The starting design was an antibody Fv that could not be placed reliably on its target, the FAD assembly factor SdhE from Mannheimia succiniciproducens. All structures and binding changes described here were computed, and none was checked by experiment.

Target sequence: MAEYDKLRLEWDCRRGMLELDKIIMPFYLEQFDNLTETQKATFVRLLACTDLQLFSWLFKRARASDTELQQMVDLILEKQGVVINN

Starting design: VH: EVQLVQSGAEVKKPGESLKISCKGSGYDFTDYYIGWVRQMPGKGLEWMGYIFVYYSYPRYSEKFKVQVTISADKSISTAYLQWSSLKASDTAMYYCARGYPGSSKGEAMGVWGQGTLVTVSS VL: DIVMTQTPLSLSVTPGQPASISCRSSQSLLYSNGNTFLHWYLQKPGQSPQLLIYEVSNRFSGVPDRFSGSGSGTDFTLKISRVEAEDVGVYYCMQVSPESYTFGQGTKVEIK

Here is the predicted structure of the unmutated complex.
């Protein structure tokens, strides 16, 4: 059974970029408890990535090479209703 | 010029409700966190919580979690601190403050409101 | 909760002399990314607090260079190289961590 420190997760959802805070924090607050255990673990792995990586993926400037991370990015974009036009 | 202007002093009785305000100007209010700090008479500073204005998400210190509500109205660049039922022990100066520029971790508070004195006595 | 302990709690200084304030945390503030969110504030009589030093040693905009911060782990120090009359007030350290956000109890600095 995986136990998650909610205060630590909330801390890690605050990034060094406002653009990321507007996406990641709301997703965590609204969706994390409803994720599967595999998805929760992937989200925690995603939070370990750099701000530049997260920005490039969430703003569709690149795709993550790790399939699970990319699936989590896609889920975040879907749930937060983010539409990024070229 | 970046400013935080708080609502005026309040004199209240135990059991009354109260909502005090903190209005930001000179910057994009939704891009910052607003924190609240209590200072009881003759005492030091206590962090109460903050609000992420963009999403209107508050975080509370455990001590204050059930005692107050932190909120914001983005349309008028204003954050609020609210009690549903004041106690005499709520008598204090209350400050709002804006964090370090950007959404970085750290909560260094570089801009402070002037404070709101709340007096609760029977 | 992380407890922040300041020493001394009160300090009386002859103008022009140095002052030193210690702030000790109940646990290390050094995080895995190398950050330490330890800040110093001054509250002058009758005024709101003002930021002096952020992240251990960085002076905030407009803060005179007679103020300096140092330290690591659990032990932190604010130094004033030459105290001036305008420096009177209460000095607070503050730590920010995932567990809690806490101020020290304050150090009152007066001119004697």
């Amino acid at each position: 059974m995986a136990e998650y420190d909610k205060l630590r997760l909330e801390w890690d959802c605050r990034r060094g970029m406002l653009e990321l805070d507007k996406i990641i924090m709301p997703f965590y607050l609204e969706q994390f408890d409803n994720l599967t255990e595999t998805q929760k673990a992937t989200f925690v792995r995603l939070l370990a990535c750099t701000d530049l990586q997260l920005f490039s993926w969430l703003f569709k400037r690149a795709r993550a090479s790790d399939t699970e991370l990319q699936q989590m990015v896609d889920l975040i974009l879907e749930k937060q209703g983010v539409v990024i036009n070229n | 010029e970046v400013q935080l202007v708080q609502s005026g002093a309040e004199v209240k009785k135990p059991g009354e409700s109260l909502k005090i305000s903190c209005k930001g100007s000179g910057y994009d209010f939704t891009d910052y966190y607003i924190g609240w700090v209590r200072q009881m008479p003759g005492k030091g500073l206590e962090w109460m919580g903050y609000i992420f204005v963009y999403y209107s998400y508050p975080r509370y210190s455990e001590k204050f979690k059930v005692q107050v509500t932190i909120s914001a109205d983005k349309s008028i660049s204003t954050a609020y601190l609210q009690w549903s039922s004041l106690k005499a022990s709520d008598t204090a100066m209350y400050y709002c403050a804006r964090g370090y520029p950007g959404s970085s971790k750290g909560e260094a508070m570089g801009v402070w409101g002037q404070g709101t004195l709340v007096t609760v006595s029977s | 909760d992380i407890v922040m302990t300041q020493t001394p709690l009160s300090l009386s200084v002859t103008p022009g002399q140095p002052a030193s304030i210690s702030c000790r945390s109940s646990q290390s503030l050094l995080y895995s990314n190398g950050n330490t969110f330890l800040h110093w504030y001054l509250q002058k009589p009758g005024q709101s607090p003002q930021l002096l030093i952020y992240e251990v040693s960085n002076r905030f905009s407009g803060v005179p260079d007679r103020f300096s911060g140092s330290g690591s782990g659990t032990d932190f120090t604010l130094k004033i190289s030459r105290v001036e009359a305008e420096d009177v007030g209460v000095y607070y350290c503050m730590q920010v961590s995932p567990e809690s956000y806490t101020f020290g109890q304050g150090t009152k600095v007066e001119i004697k």

Binder residues carry the prefix H: for the heavy chain or L: for the light chain, and unprefixed residues belong to the target. Numbering runs sequentially along each chain.

## Round 1: H:Val53

The first swap, H:p.Val53Pro, altered a CDR-H2 valine with no assignable contacts. Compared with the starting design, it was predicted to leave affinity equally poor. Proline restricts the backbone, but no dependable binding position emerged, and the swap was dropped.

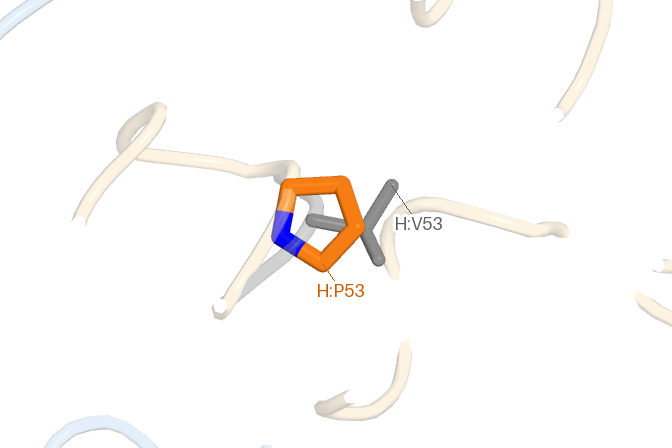
H:p.Val53Pro is shown with the old binder laid onto the new pose, the old side chain gray and the new one orange; target residues, blue in other close-ups, are too distant to draw. The close-ups each come from a single predicted structure, whose polar contacts are dashed; some don't hold up in repeat predictions, and the text doesn't count them.

## Round 2: H:Phe52

H:p.Phe52Asp exchanged the neighboring aromatic ring, whose partners were also unknown, for a small acid. For this binder, the swap was neutral in the prediction. The added negative charge left the placement unresolved, and the starting design remained the running best.

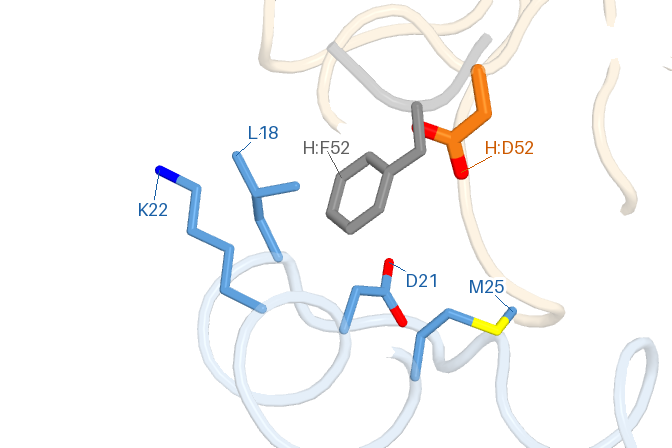
H:p.Phe52Asp is shown with target Leu18, Asp21, Lys22 and Met25.

## Round 3: H:Lys105 and L:Glu99

H:p.Lys105Tyr in CDR-H3 and L:p.Glu99Leu in CDR-L3 replaced charged residues with no established contacts. The variant was expected to bind as poorly as the running best. More hydrophobic loops brought no clear interface, and neither swap was kept.

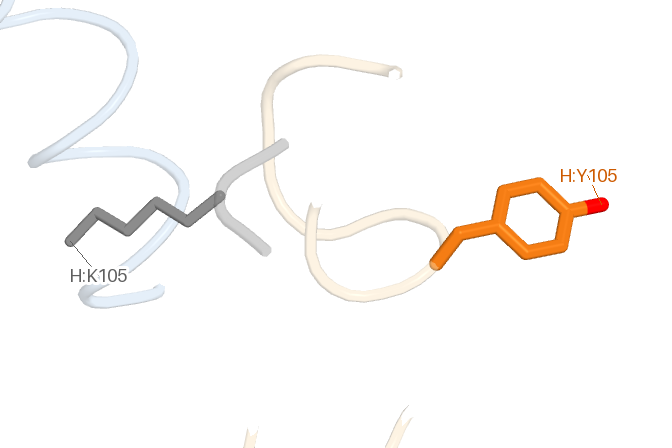
H:p.Lys105Tyr is shown with the old binder laid onto the new pose and no target residue in range.

## Round 4: H:Tyr55 and H:Tyr57

H:p.Tyr55Leu and H:p.Tyr57His replaced two CDR-H2 tyrosines of the still unplaced binder. For this variant, the predicted strength of binding grew greatly, and it became the running best.

The binder now had a defined position. H:Leu55 rested against Met25 and Pro26, a nonpolar patch on a target helix, while H:His57 hydrogen-bonded to Glu10 and touched Leu29. Both pairings made chemical sense, but because the swaps came together, neither could be credited alone.

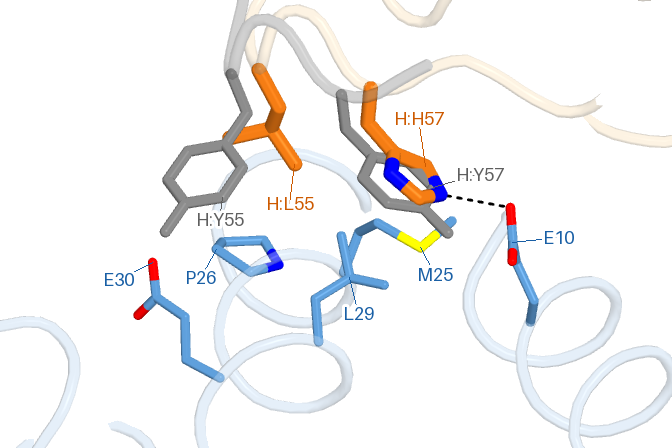
H:p.Tyr55Leu and H:p.Tyr57His are shown with target Glu10, Met25, Pro26, Leu29 and Glu30.

## Round 5: H:Ser104

H:p.Ser104Glu changed a CDR-H3 serine that touched Gly16, hydrogen-bonded to the Arg15 backbone and used its own backbone to bond with Arg14. The variant was modelled to bind much like the running best and was set aside.

Of those contacts, glutamate kept only the backbone bond to Arg14, which needs no particular side chain. L:Tyr101 lost its bond to Arg14, but new packing against Glu10, Asp21 and Lys22 may have compensated.

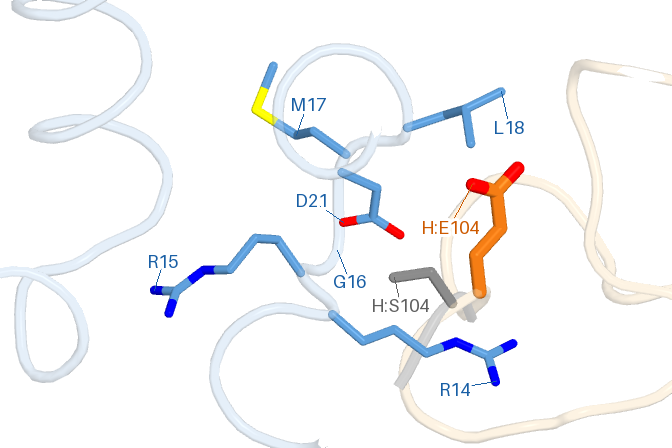
H:p.Ser104Glu is shown with target Arg14, Arg15, Gly16, Met17, Leu18 and Asp21.

## Round 6: H:His57

H:p.His57Tyr restored the original residue where histidine bonded to Glu10 and touched Leu29. Against the target, this made for an essentially unchanged binder in the prediction.

Tyrosine, another ring able to hydrogen-bond, kept both contacts and also lay against Glu10. Histidine was retained, although it appeared dispensable with H:Leu55 present.

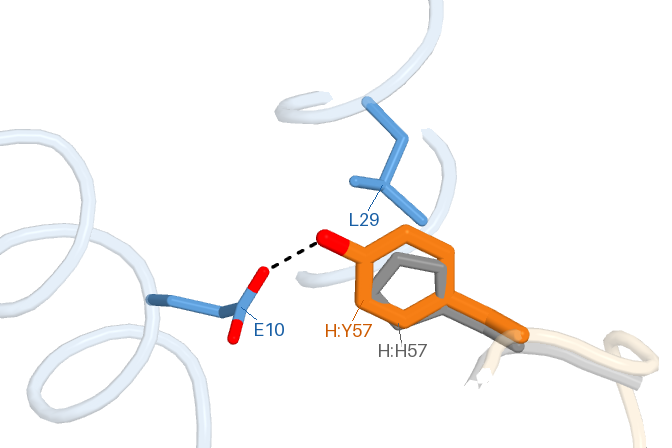
H:p.His57Tyr is shown with target Glu10 and Leu29.

## Round 7: H:Leu55

H:p.Leu55Glu put an acid in place of the leucine resting on Met25 and Pro26. Compared with the running best, it was predicted to preserve affinity.

Glutamate lay against Pro26 and Leu29, close to the likewise negative Glu30. Repacking by nearby aromatic residues of the binder may have offset any repulsion. Leucine stayed.

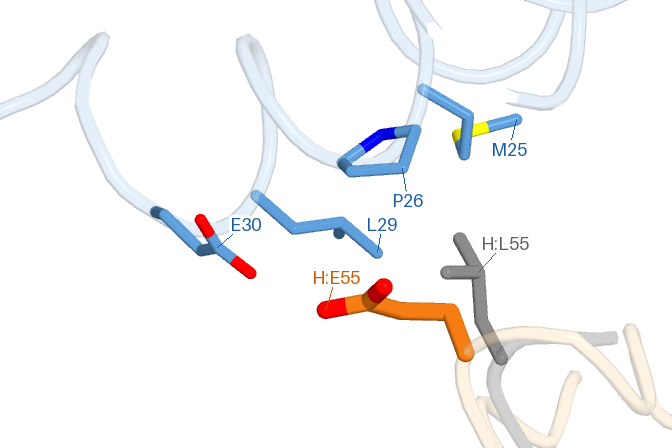
H:p.Leu55Glu is shown with target Met25, Pro26, Leu29 and Glu30.

## Round 8: H:Tyr54

H:p.Tyr54Lys replaced a CDR-H2 ring that leaned on Lys22. For this binder, the swap severely hindered predicted binding and was rejected.

The binder could no longer be placed reliably. An aromatic face can cover the hydrocarbon stem of a lysine, so the swap probably both removed useful packing and brought positive charges together.

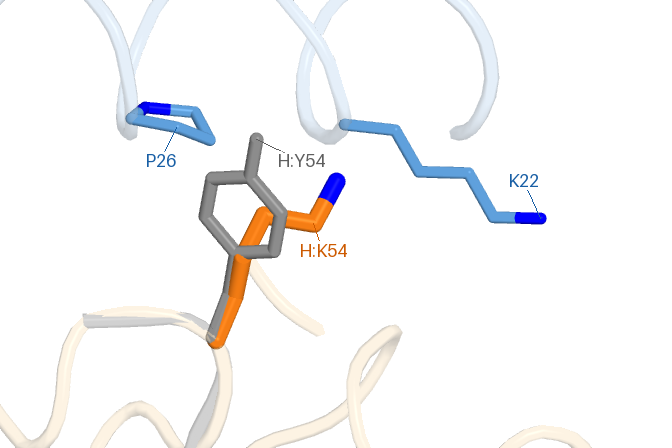
H:p.Tyr54Lys is shown with target Lys22 and Pro26, the old binder laid onto the new pose.

## Round 9: H:Phe52

H:p.Phe52Trp enlarged a ring that now contacted Leu18, Asp21 and Met25. The variant was computed to bind slightly more tightly and became the running best.

Tryptophan covered Asp21, Lys22 and Met25, and H:His57 gained packing against Glu10, while H:Tyr33 lost a hydrogen bond to Asp21. The broader ring plausibly fitted this helix a little better.

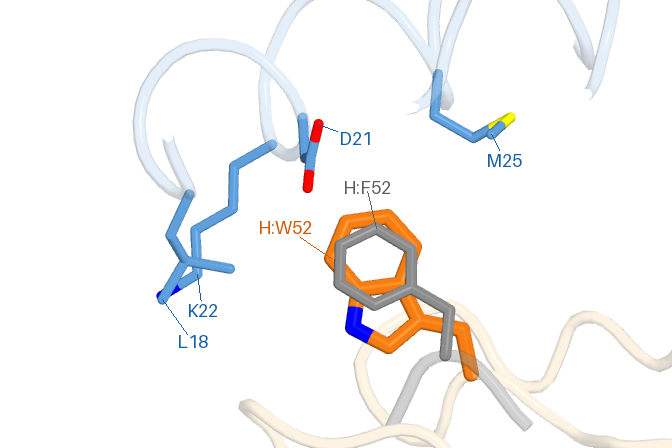
H:p.Phe52Trp is shown with target Leu18, Asp21, Lys22 and Met25.

## Round 10: H:Asp31 and H:Arg59

H:p.Asp31Phe was paired with H:p.Arg59Gly. The CDR-H1 aspartate had touched Leu18 and formed a salt bridge with Lys22, while the CDR-H2 arginine only grazed Leu7 and Glu10. Predicted binding strength shrank sharply, and the pair was discarded.

Phenylalanine touched Lys22 but could not pair with its charge. Glycine made no lasting contact, and H:Trp52 and H:Leu55 lost some packing. The missing salt bridge was a plausible cause, though a loop loosened by glycine could also have contributed.

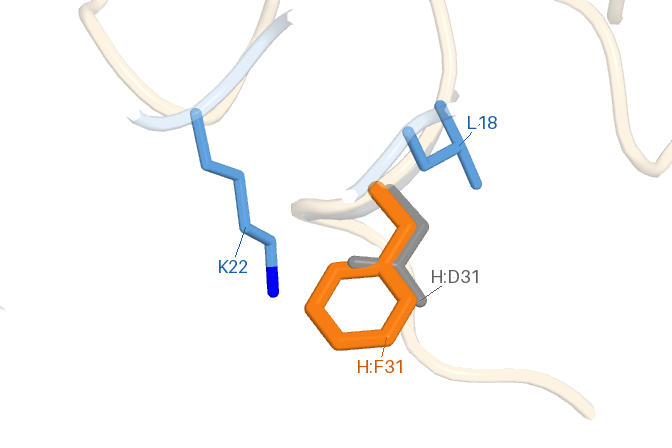
H:p.Asp31Phe is shown with target Leu18 and Lys22.

## Round 11: H:His57

H:p.His57Ile removed the ring that bonded to Glu10 and lay against both it and Leu29. The variant was expected to bind much like the running best and was not adopted.

Isoleucine merely brushed Leu29, but H:Arg59 formed a salt bridge with Glu10. A neighbor thus seemed able to take over the polar contact.

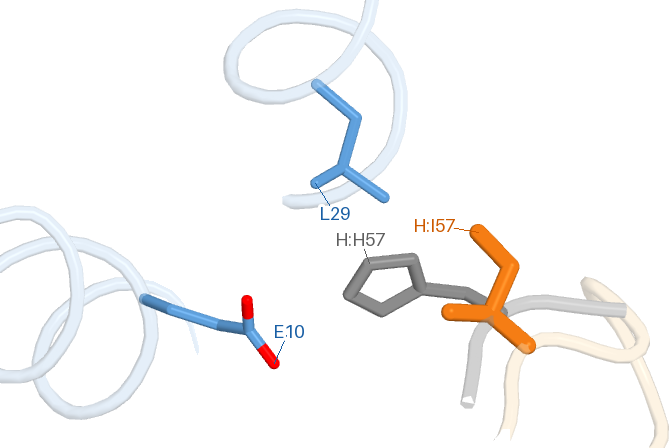
H:p.His57Ile is shown with target Glu10 and Leu29.

## Round 12: L:Tyr101

L:p.Tyr101Gly removed a CDR-L3 side chain that hydrogen-bonded to Arg14. Against the target, this made for a worse predicted binder, so tyrosine stayed.

Glycine had no stable contact, and the salt bridge from H:Glu107 to Arg14 also disappeared. New bonds to Arg14 from H:Tyr50 and the H:Pro101 backbone apparently did not make up the loss.

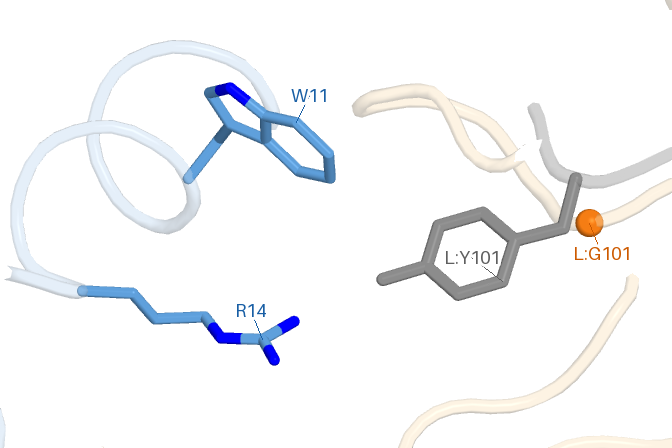
L:p.Tyr101Gly is shown with target Trp11 and Arg14.

## Round 13: H:Leu55

H:p.Leu55Tyr returned the original residue to the site contacting Met25 and Pro26. Compared with the running best, it was predicted to preserve affinity, and leucine was retained.

Tyrosine lay along Pro26, Leu29 and Glu30, hydrogen-bonding to the last. Each round 4 swap had now been reversed separately without clear cost, here with H:Trp52 present, so their individual contacts did not explain the large earlier gain.

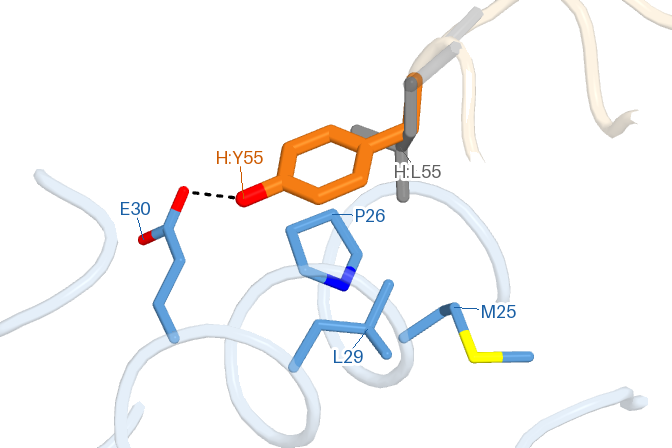
H:p.Leu55Tyr is shown with target Met25, Pro26, Leu29 and Glu30.

## Round 14: H:Tyr33

H:p.Tyr33Leu replaced a CDR-H1 ring that lay against Arg14 and hydrogen-bonded to it. For this binder, the swap hindered modelled binding and was dropped.

Leucine made no persistent contact, H:Lys105 lost its hold on Trp11, and H:Arg59 came near the similarly charged Arg14. A flat ring probably suited arginine's planar end better than a branched chain did.

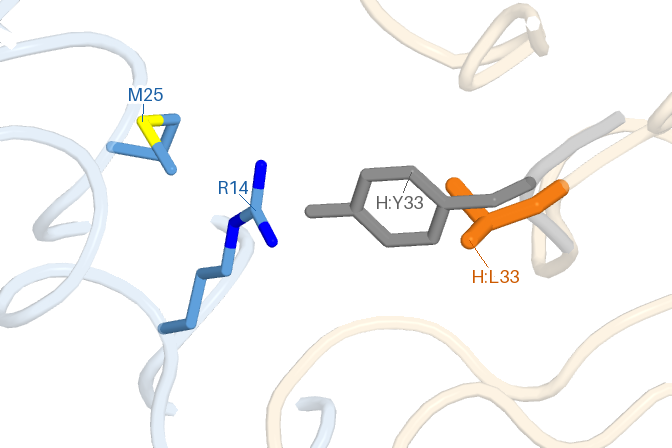
H:p.Tyr33Leu is shown with target Arg14 and Met25.

## Round 15: H:Tyr33 and H:Gly106

H:p.Tyr33Phe removed the hydroxyl from the same Arg14 partner, while H:p.Gly106Pro replaced a CDR-H3 glycine with no regular contact. The variant was predicted to bind about as tightly as the running best and was not kept.

Phenylalanine still lay against Arg14, and proline met Trp11. CDR-H3 gained backbone bonds to Arg14 as H:Lys105 lost contacts. This suggested that the ring mattered more than its hydroxyl, although the proline may have masked a loss.

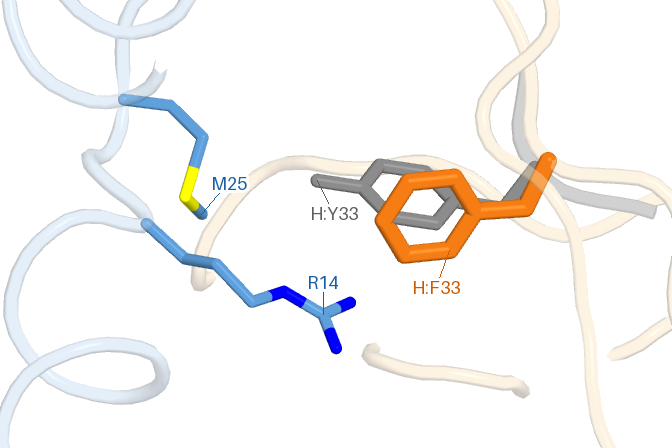
H:p.Tyr33Phe is shown with target Arg14 and Met25.

## Round 16: H:Pro58

H:p.Pro58Thr changed a CDR-H2 proline that had no sustained contact with the target. Predicted binding strength grew, and the variant became the running best.

Threonine did not engage the target either, though the H:Ser104 backbone gained a bond to Arg14. Local contacts did not explain the improvement; removing proline's constraint may have let the loop settle more favorably.

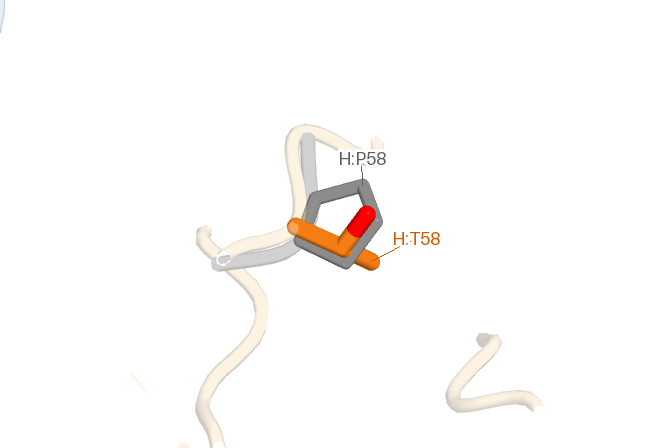
H:p.Pro58Thr is shown with no target residue near enough to draw.

## Round 17: L:Ser97

L:p.Ser97Met lengthened a CDR-L3 residue that just grazed Trp11. The variant was computed to bind much like the running best, and serine stayed.

Methionine found no regular partner, while CDR-H3 rearranged its backbone bonds. The extra bulk seemed tolerated but unused.

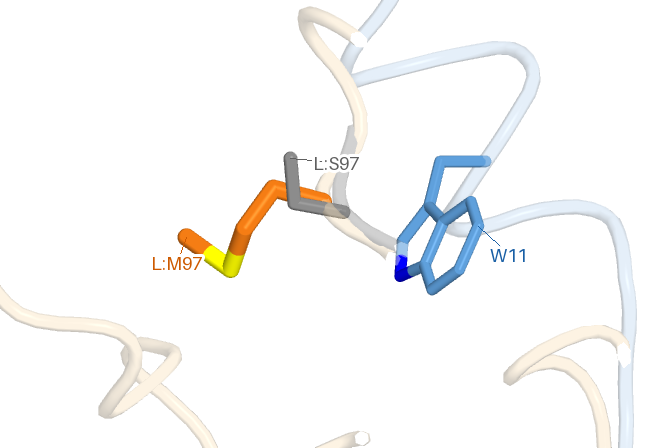
L:p.Ser97Met is shown with target Trp11.

## Round 18: L:Ser97

L:p.Ser97Lys put a positive charge at the same site on the fringe of Trp11. Against the target, it made for a worse binder in the prediction and was rejected.

Lysine made no lasting contact, and H:Lys105 lost its grip on Trp11 as CDR-H3 contacts shifted. Since the similarly long methionine was tolerated, charge was the likelier cause, perhaps because this target surface is rich in arginine.

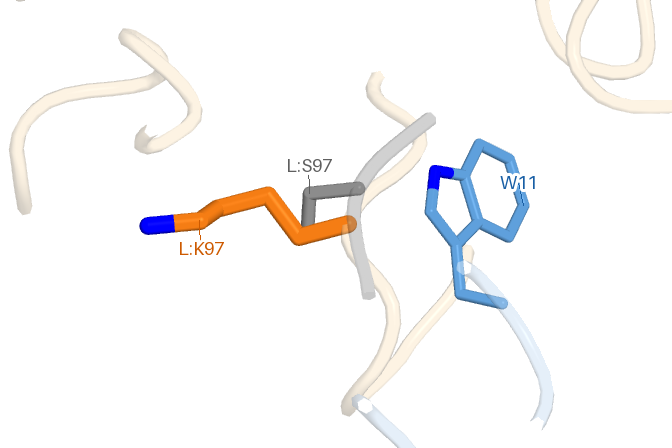
L:p.Ser97Lys is shown with target Trp11.

## Round 19: H:Tyr54 and L:Pro98

H:p.Tyr54Trp enlarged the ring against Lys22, and L:p.Pro98Val replaced a CDR-L3 proline touching Arg8 and Trp11. Compared with the running best, the pair was predicted to reduce affinity and was discarded.

Both new residues kept those partners, and valine also reached Leu7, but H:Lys105 lost its bonds to the Trp11 and Arg14 backbones. That loss may have outweighed the added contacts, although neither swap could be blamed alone.

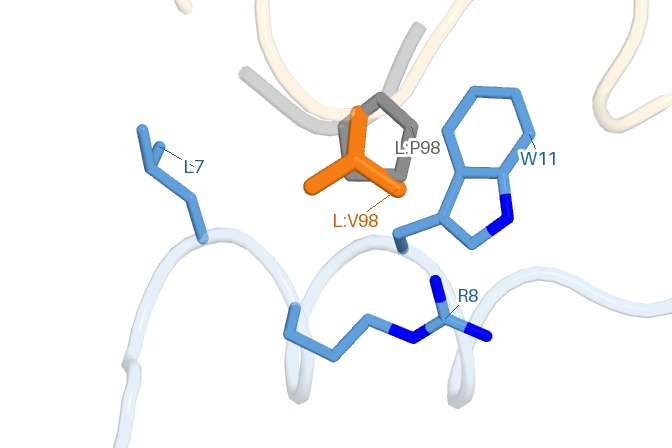
L:p.Pro98Val is shown with target Leu7, Arg8 and Trp11.

## What the target wanted

The best design overall carried H:p.Phe52Trp, H:p.Tyr55Leu, H:p.Tyr57His and H:p.Pro58Thr. It was predicted to bind far better than the start, with moderate confidence in its interface.

Final design: VH: EVQLVQSGAEVKKPGESLKISCKGSGYDFTDYYIGWVRQMPGKGLEWMGYIWVYLSHTRYSEKFKVQVTISADKSISTAYLQWSSLKASDTAMYYCARGYPGSSKGEAMGVWGQGTLVTVSS VL: DIVMTQTPLSLSVTPGQPASISCRSSQSLLYSNGNTFLHWYLQKPGQSPQLLIYEVSNRFSGVPDRFSGSGSGTDFTLKISRVEAEDVGVYYCMQVSPESYTFGQGTKVEIK

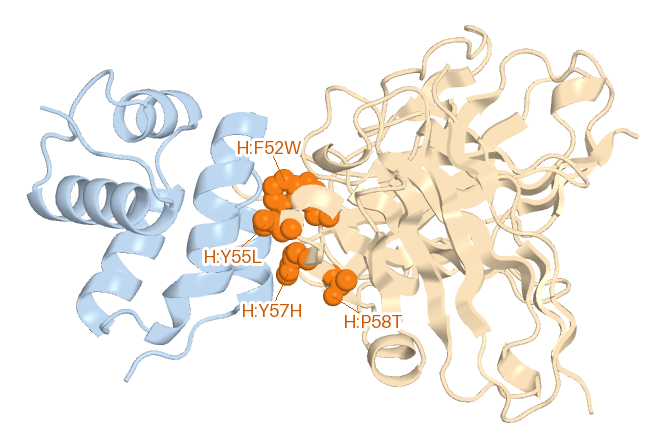
The final complex is shown with the target pale blue, the binder pale orange and the side chains that differ from the start as orange spheres.

The predictions favored surrounding Arg14 with an aromatic ring at H:33, a hydrogen-bonding tyrosine at L:101 and, though it was never varied, the acid H:Glu107. Nearby, H:Ser104 and H:Lys105 bonded to the target backbone, while L:Phe37, L:Val96 and L:Pro98 gave Trp11 nonpolar partners.

Along the helix bearing Lys22 and Met25, they favored a broad ring at H:52, tyrosine at H:54 and probably an acid at H:31. Threonine was preferred to proline at H:58 despite making no stable contact. Once the binder was seated, H:55 accepted leucine, glutamate or tyrosine, and H:57 accepted histidine, tyrosine or isoleucine.

The predictions argued against lysine at H:54 or L:97 and against removing the rings beside Arg14. They also disfavored H:p.Asp31Phe combined with H:p.Arg59Gly, and H:p.Tyr54Trp combined with L:p.Pro98Val.